Interviewer: The target is ribosome-binding factor A from a Bdellovibrionales bacterium.

Target sequence: MAGPNRRILRVEKELRQLIAGYLTTGLKEPLMGLASVTRVQVSPDLRHGKVFVSIIGDQANRDDDWSLLEEQLPEIQRHVGRQLKMKYTPKVQLILDTSAEYADKIERMLAEVQKTGRSLAVEEDGDED

Starting minibinder: NKEEIEKELKEMLRQLFKKDKQLVKQAIKGRRRILKAAREKGLSEKEARKILKKMRKKYNERFEKIMDGIEEVLEKLLEVRQQ

Folding the sequences together gives this model.
């Protein structure tokens, strides 16, 4: 039985890498926060891609940074279209990832792959801050 | 066997998420230090943004390596479960 999940996963990985690269060096206006792509979810027909972005920074900077990212979505979409070698380029939607808990991030990633909702516990080390 | 492979993959995920958590904490601390120093020196917001750009690049490079590893392990875990 062929695994269509593998093609979806490859497109998700490629989108993550392309958009992460754009966030690193391609932005027209530098952000005050540290933006990273934490997850990509591509529809089964490969026509739509939800790109989850986390921004490290205080709330005021995060809101400003988000507005700057949304303003640049057309450029991001063009960047993806030029670099992604597919018949149809997925239409990108940026979603602000506001998850505060580490366990929530793990659960979301596992749910995308397994559908059974299996939880992977991660030990909390003795952190200092 | 299948159970041993799955157990190993889960442990690899735990280590990768530990690295992610440590990287995020380091990034938070580093950003705070840069902004504090900039404020103490009276640097403009534009000057602070330039310094933060170097940190952002370094953070993103490390974060992307961790994410690549996590995705690889999840792909293998999916393959094991489909057997």
């Amino acid at each position: 039985m062929a695994g269509p999940n593998r093609r979806i996963l490859r497109v998700e990985k490629e989108l993550r890498q392309l958009i992460a690269g754009y966030l690193t060096t391609g932005l027209k206006e530098p952000l005050m926060g540290l933006a990273s792509v934490t997850r990509v979810q591509v529809s089964p027909d490969l026509r739509h891609g939800k790109v989850f972005v986390s921004i490290i920074g205080d709330q005021a900077n995060r809101d400003d940074d988000w507005s700057l990212l949304e303003e640049q979505l057309p450029e991001i979409q063009r960047h993806v279209g030029r670099q992604l070698k597919m018949k149809y380029t997925p239409k990108v939607q940026l979603i602000l990832d506001t998850s505060a808990e580490y366990a929530d991030k793990i659960e979301r990633m596992l749910a995308e792959v397994q559908k059974t909702g299996r939880s992977l516990a991660v030990e909390e080390d003795g952190d200092e801050d | 066997n299948k159970e041993e492979i799955e157990k190993e993959l889960k442990e690899m995920l735990r280590q990768l998420f530990k690295k992610d958590k440590q990287l995020v904490k380091q990034a938070i601390k580093g950003r705070r230090r840069i902004l504090k120093a900039a404020r103490e020196k009276g640097l403009s917001e534009k000057e602070a943004r330039k310094i933060l750009k170097k940190m952002r690049k370094k953070y993103n490079e490390r974060f992307e390596k961790i994410m690549d590893g996590i995705e690889e392990v999840l792909e293998k875990l999916l393959e094991v479960r489909q057997q």

Designer: All structures and outcomes here are computational predictions, not laboratory measurements.

Interviewer: What does V24M do in the binder's first helix?

Designer: It scores far below the starting design, which remains our template, the best design so far. V24 only grazes target I56, and with methionine the binder cannot be placed reliably. A longer side chain may not fit, but the contacts cannot establish that.

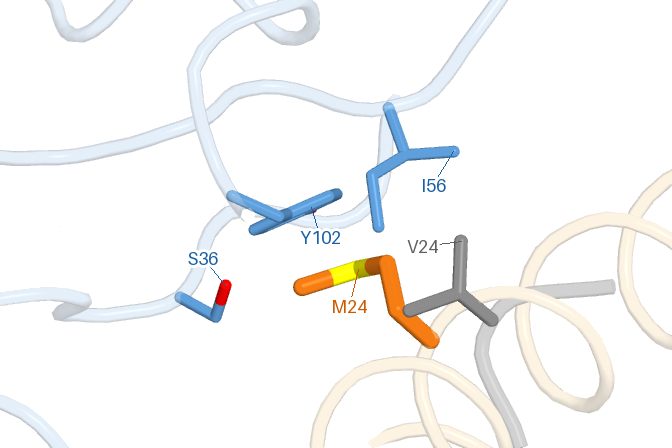
V24M near target S36, I56 and Y102, with the old side chain gray, the new one orange and target residues blue. The close-ups each come from a single predicted structure, whose polar contacts are dashed; some don't hold up in repeat predictions, and the text doesn't count them.

Interviewer: And R56H, in the second helix?

Designer: The modelled interface improves, making this the template. Arginine rests against target L34, while histidine meets both G33 and L34, so a compact ring may suit this spot. Farther along, binder E79 gains a salt bridge to target R6, although binder Y59 and F63 lose some packing.

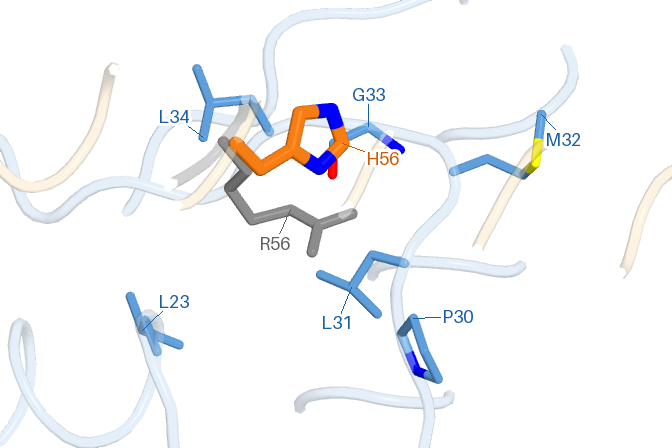
R56H beside target M32, G33 and L34.

Interviewer: How about K53L/L78F, both in the second helix?

Designer: Predicted affinity is essentially unchanged, so neither is kept. Position 53 has no stable target partner as lysine or leucine. At 78, phenylalanine trades target T116 for N5, R6 and L9, while binder R81 loses target V113.

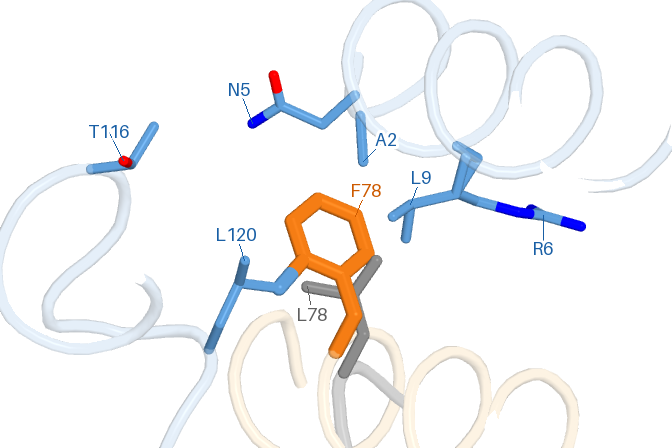
L78F among target N5, R6, L9 and T116.

Interviewer: What happens with H56L/I70T?

Designer: The predicted effect is negative, and the template stands. Leucine contacts target L34 and A35 instead of G33 and L34, and the binder shifts. Smaller, polar threonine gives up I70's hydrophobic contact with target M109. Either mutation could be responsible.

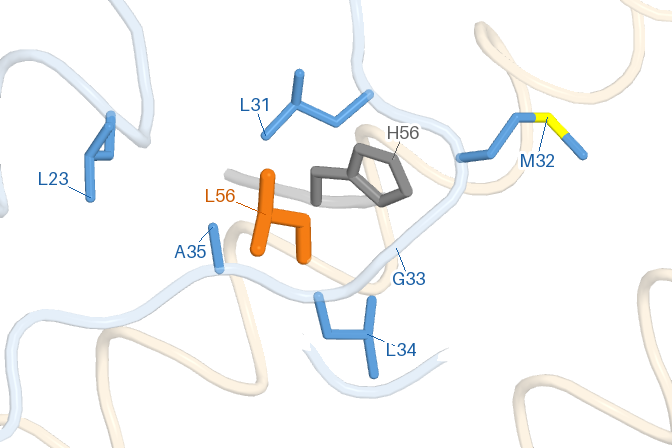
H56L beside target G33, L34 and A35.

Interviewer: What about the charge reversals E71R/R81E?

Designer: Together they are predicted to be very harmful and are dropped. Binder E71 lies against target K13 and forms a salt bridge with R16; arginine loses that bridge and brings a positive charge toward positive neighbors. Near the binder's end, R81 hydrogen-bonds to the backbone of target V113, Q114 and R118, whereas glutamate merely brushes G117 and R118.

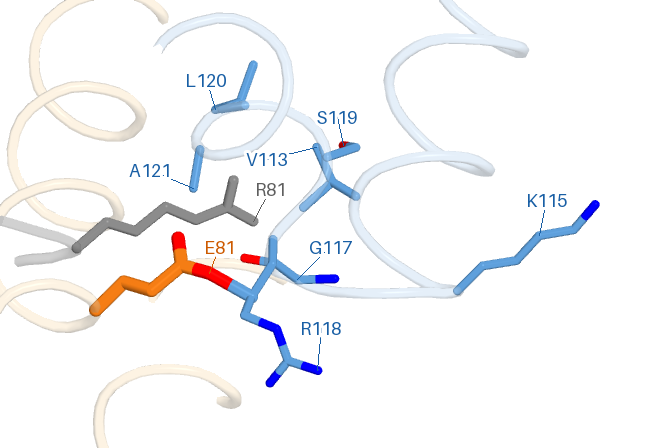
R81E near target V113, G117 and R118.

Interviewer: And I28V/R81M?

Designer: This scores level with the template, which stays. Either residue at 28, in the first helix, just skims target I56. Methionine retains packing with target V113 and Q114 but cannot make arginine's hydrogen bonds, suggesting that those bonds are dispensable.

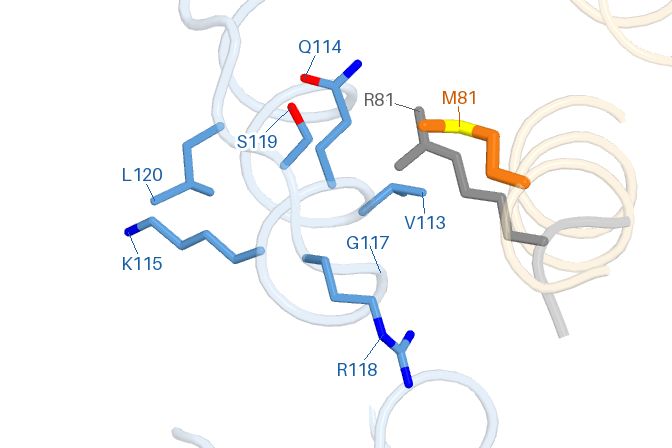
R81M near target V113, Q114 and R118.

Interviewer: How does E64G/R81K fare?

Designer: Predicted affinity is higher, and both mutations enter the template. Glycine gives up E64's contact with target A20, and lysine swaps arginine's backbone bonds for contact with target L120. Meanwhile, binder N60 gains a hydrogen bond to target S36, and binder F63 settles against S36 and T38. Removing a side chain may let the helix sit closer, though that mutation is not isolated.

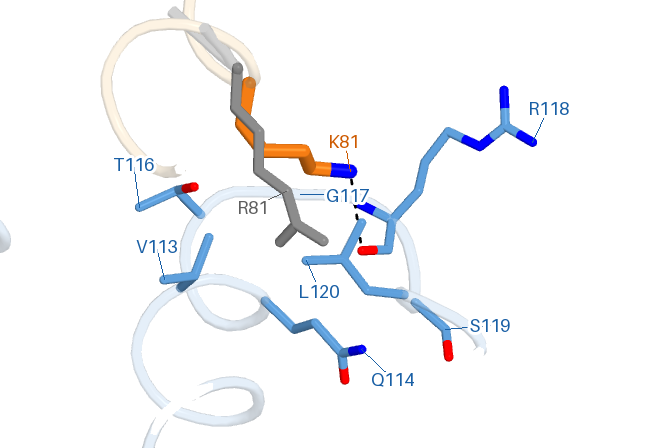
R81K near target V113, R118 and L120.

Interviewer: What does E45R do, early in the second helix?

Designer: It is predicted to be harmless, but is not adopted. Glutamate has only glancing contact with target M32, as arginine does with M32 and N61. Charge seems to matter little at this edge.

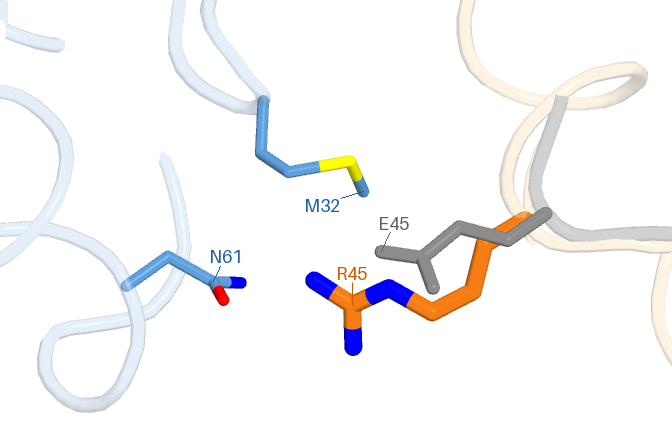
E45R beside target M32 and N61.

Interviewer: And L78A/K81E?

Designer: The predicted effect is neutral, leaving the template in place. Alanine loses leucine's contacts with target N5 and R6, and glutamate loses lysine's with L120. The binder shifts, and new first-helix contacts with target Y102, L110 and V113 may compensate.

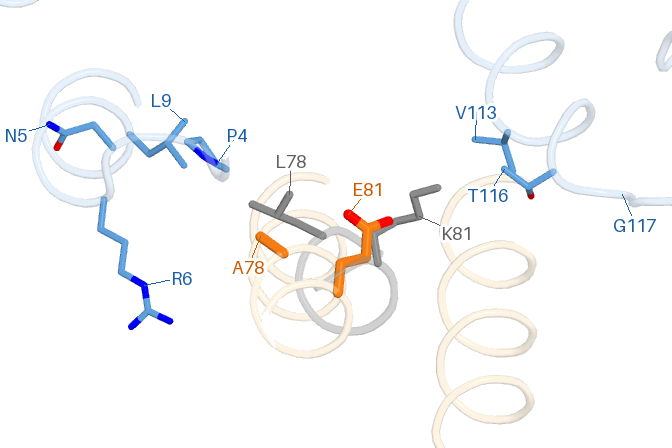
L78A/K81E near target N5, R6 and V113.

Interviewer: What comes of I28F?

Designer: The modelled interface deteriorates, so isoleucine stays. Phenylalanine presses against target I56, which isoleucine scarcely reaches. The contacts do not explain the decline, though the bulky ring may be hard to accommodate.

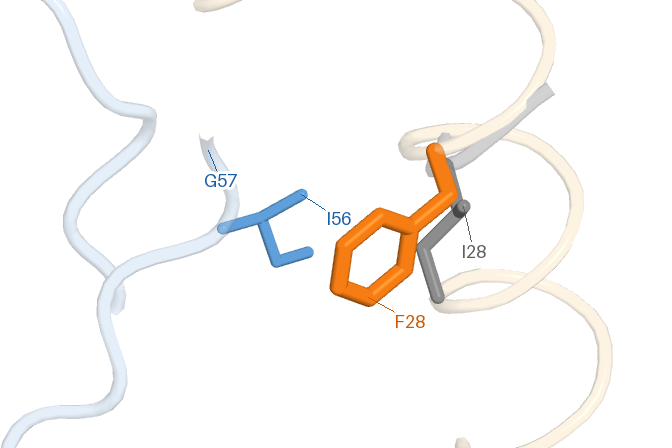
I28F beside target I56 and G57.

Interviewer: How about L13V/F17T in the first helix?

Designer: It scores about the same and is not carried forward. Valine preserves leucine's contact with target L110. Threonine keeps target I106 but loses phenylalanine's reach to K105 and M109. Binder I70 and L74 pick up target I106 and L110 respectively, perhaps covering for the smaller side chains.

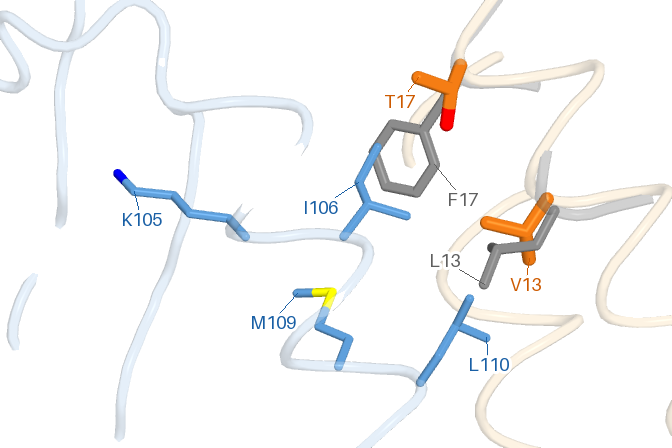
L13V/F17T against target K105, I106, M109 and L110.

Interviewer: And I28S/F63W?

Designer: Predicted affinity is lower, so the template is unchanged. Serine, like isoleucine, hardly meets target I56. In the middle of the second helix, F63 covers target S36 and T38, while tryptophan covers S36 and I56. Binder Y59 loses target L34, and binder N60 loses its bond to S36. The larger ring may disturb its neighbors, but serine could contribute too.

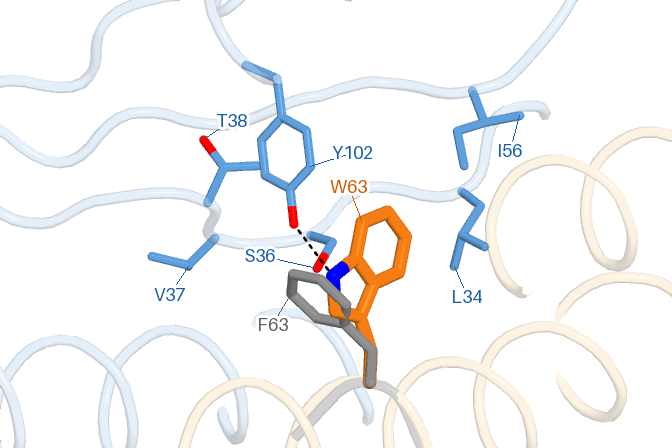
F63W among target S36, T38 and I56.

Interviewer: What is the result of D20E/L74K?

Designer: It scores above the template and replaces it. Glutamate at 20 maintains aspartate's salt bridge to target K105. Lysine at 74 keeps leucine's contact with target M109 and adds a salt bridge to E112, as suits a hydrocarbon stem with a charged tip. That is a plausible contribution, but the gain belongs to the pair.

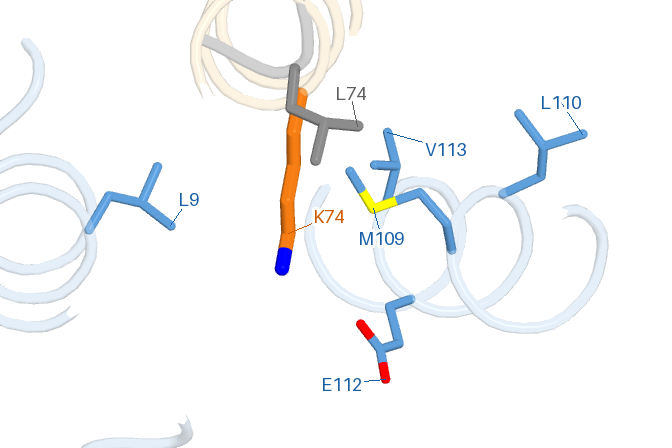
L74K beside target M109 and E112.

Interviewer: What about Y59W/K74E/L78G?

Designer: The modelled interface holds steady, and none is retained. Tryptophan keeps tyrosine's contact with target L34 but not I56. Position 74 lets go of target M109 and E112, and position 78 of N5. The binder repositions, with new first-helix contacts to target Y102, L110 and V113 possibly offsetting those losses.

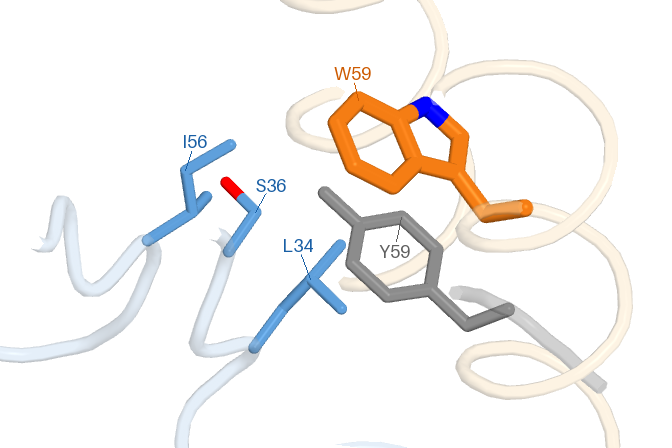
Y59W near target L34, S36 and I56.

Interviewer: And K21H?

Designer: Predicted affinity hardly moves, so lysine stays. This first-helix position exchanges target Y102 for I106, apparently one comparable contact for another.

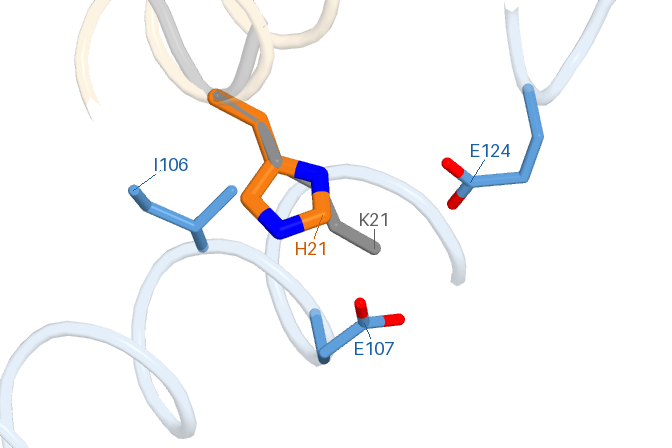
K21H near target I106 and E107, with the old binder overlaid on the new pose.

Interviewer: How does G64P/E71R come out?

Designer: It scores far below the template and is discarded. Proline contacts target R16 and A20 where glycine only skirts R16, but proline tends to distort helices. Arginine at 71 abandons target K13 and the R16 salt bridge for L9 and a bridge to E12, and the binder shifts. Both variants containing E71R fare badly, which casts suspicion on it without isolating it.

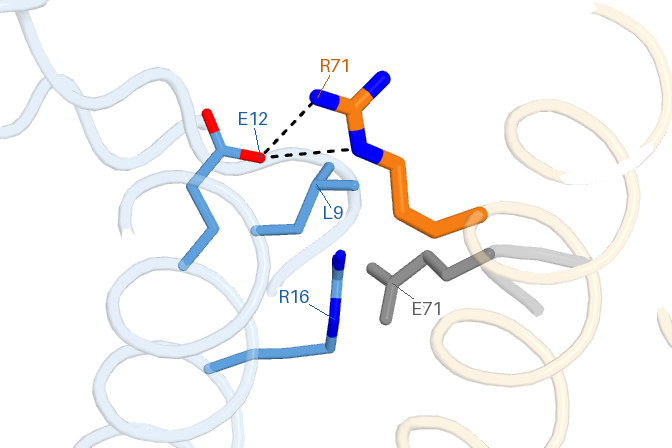
E71R near target L9, E12 and R16, with the old binder overlaid on the new pose.

Interviewer: What happens with E45I/N60S/G64E?

Designer: The predicted effect is strongly negative, and the template stands. Isoleucine loses a faint contact with target M32. Binder N60 nestles against target T24 and S36 and hydrogen-bonds to the A35 backbone, while the shorter serine makes only light contact. Restored E64 meets target A20 and forms a salt bridge with R16, yet does not rescue the variant. Losing asparagine's fit and refilling position 64 could both matter.

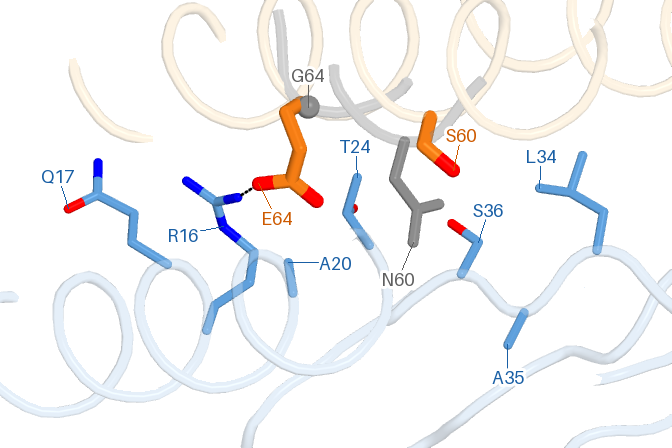
N60S/G64E among target R16, A20, T24, A35 and S36.

Interviewer: And R31H/L35M/E75I?

Designer: The modelled interface improves, giving a new template. In the first helix, histidine preserves arginine's bond to the target M32 backbone and its L34 contact, while trading a hydrogen bond to N61 for contact with G57. Methionine at 35 lies against target M32, which leucine only grazes. In the second helix, isoleucine exchanges a salt bridge with target R6 for hydrophobic contact with L9.

The binder also shifts, bringing its L13, F17 and E20 to target V113, L110 and Y102 respectively. Better nonpolar packing may explain the gain, but no single mutation can take the credit.

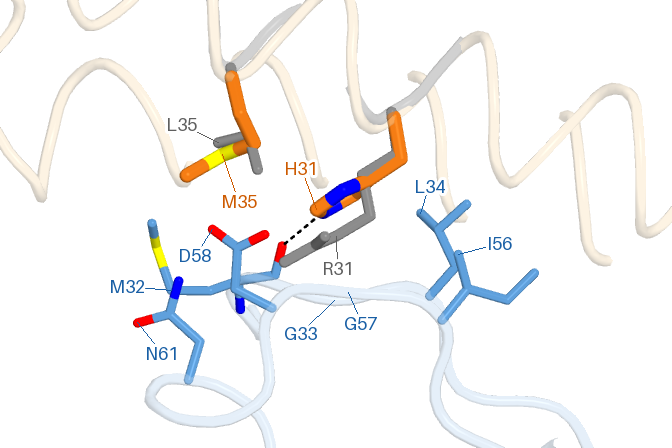
R31H/L35M near target M32, L34, G57 and N61, with the old binder overlaid on the new pose.

Interviewer: What does E45K/R49K do?

Designer: It makes no appreciable predicted difference and is not kept. Lysine at 45 turns a slight touch on target M32 into fuller contact and adds a salt bridge to target D64. Lysine at 49 preserves arginine's bridge to target E29, bond to the P30 backbone and contact with M32. The added contacts bring no evident benefit.

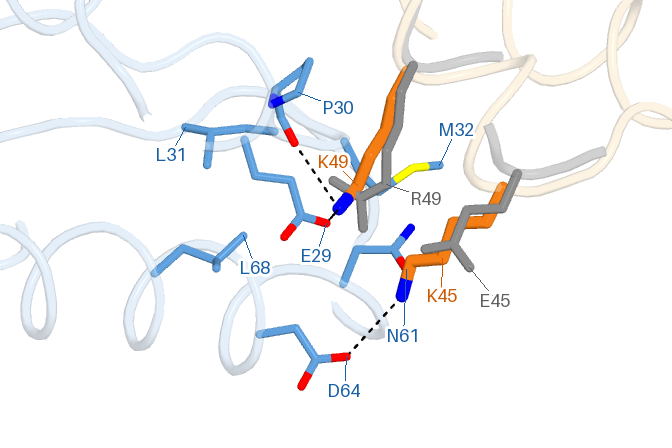
E45K/R49K near target E29, P30, M32 and D64.

Interviewer: Which design is best overall?

Designer: The template carrying D20E/R31H/L35M/R56H/E64G/L74K/E75I/R81K. It scores far above the start, and its interface is predicted with confidence.

Final sequence: NKEEIEKELKEMLRQLFKKEKQLVKQAIKGHRRIMKAAREKGLSEKEARKILKKMHKKYNERFGKIMDGIEEVKIKLLEVKQQ

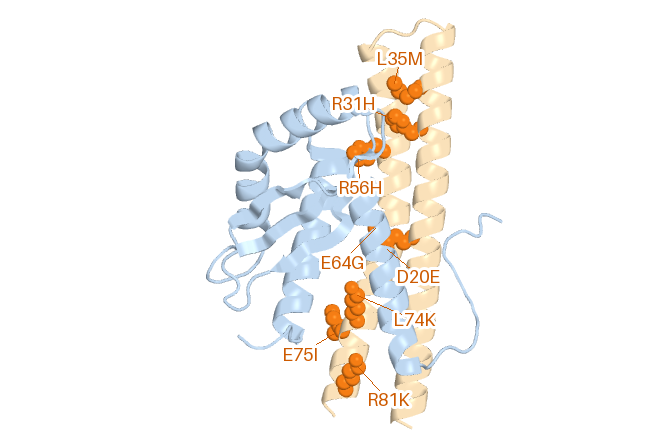
The whole final complex, with the target pale blue, the binder pale orange and side chains that differ from the start as orange spheres.

Interviewer: What does this target want from a binder?

Designer: The predictions favor a close fit along target M32 to T38. Binder H31, H56 and N60 supply hydrogen bonds to the backbone there, while M35, Y59 and F63 supply nonpolar and aromatic surfaces. They also favor acidic side chains at binder 68, 71 and 72, facing target K13 and R16. Hydrophobic residues at binder 13 and 17 cover the target helix around L110 and V113, with some tolerance for smaller ones, and binder I75 covers target L9.

The predictions argue against methionine at binder 24 and phenylalanine at 28. With less certainty, because the mutations come in combinations, they favor glycine at 64 and disfavor arginine at 71, serine at 60, tryptophan at 63 and the pair H56L/I70T. Binder positions 21, 45, 78 and 81 appear permissive, and an extra salt bridge is no guarantee of higher predicted affinity.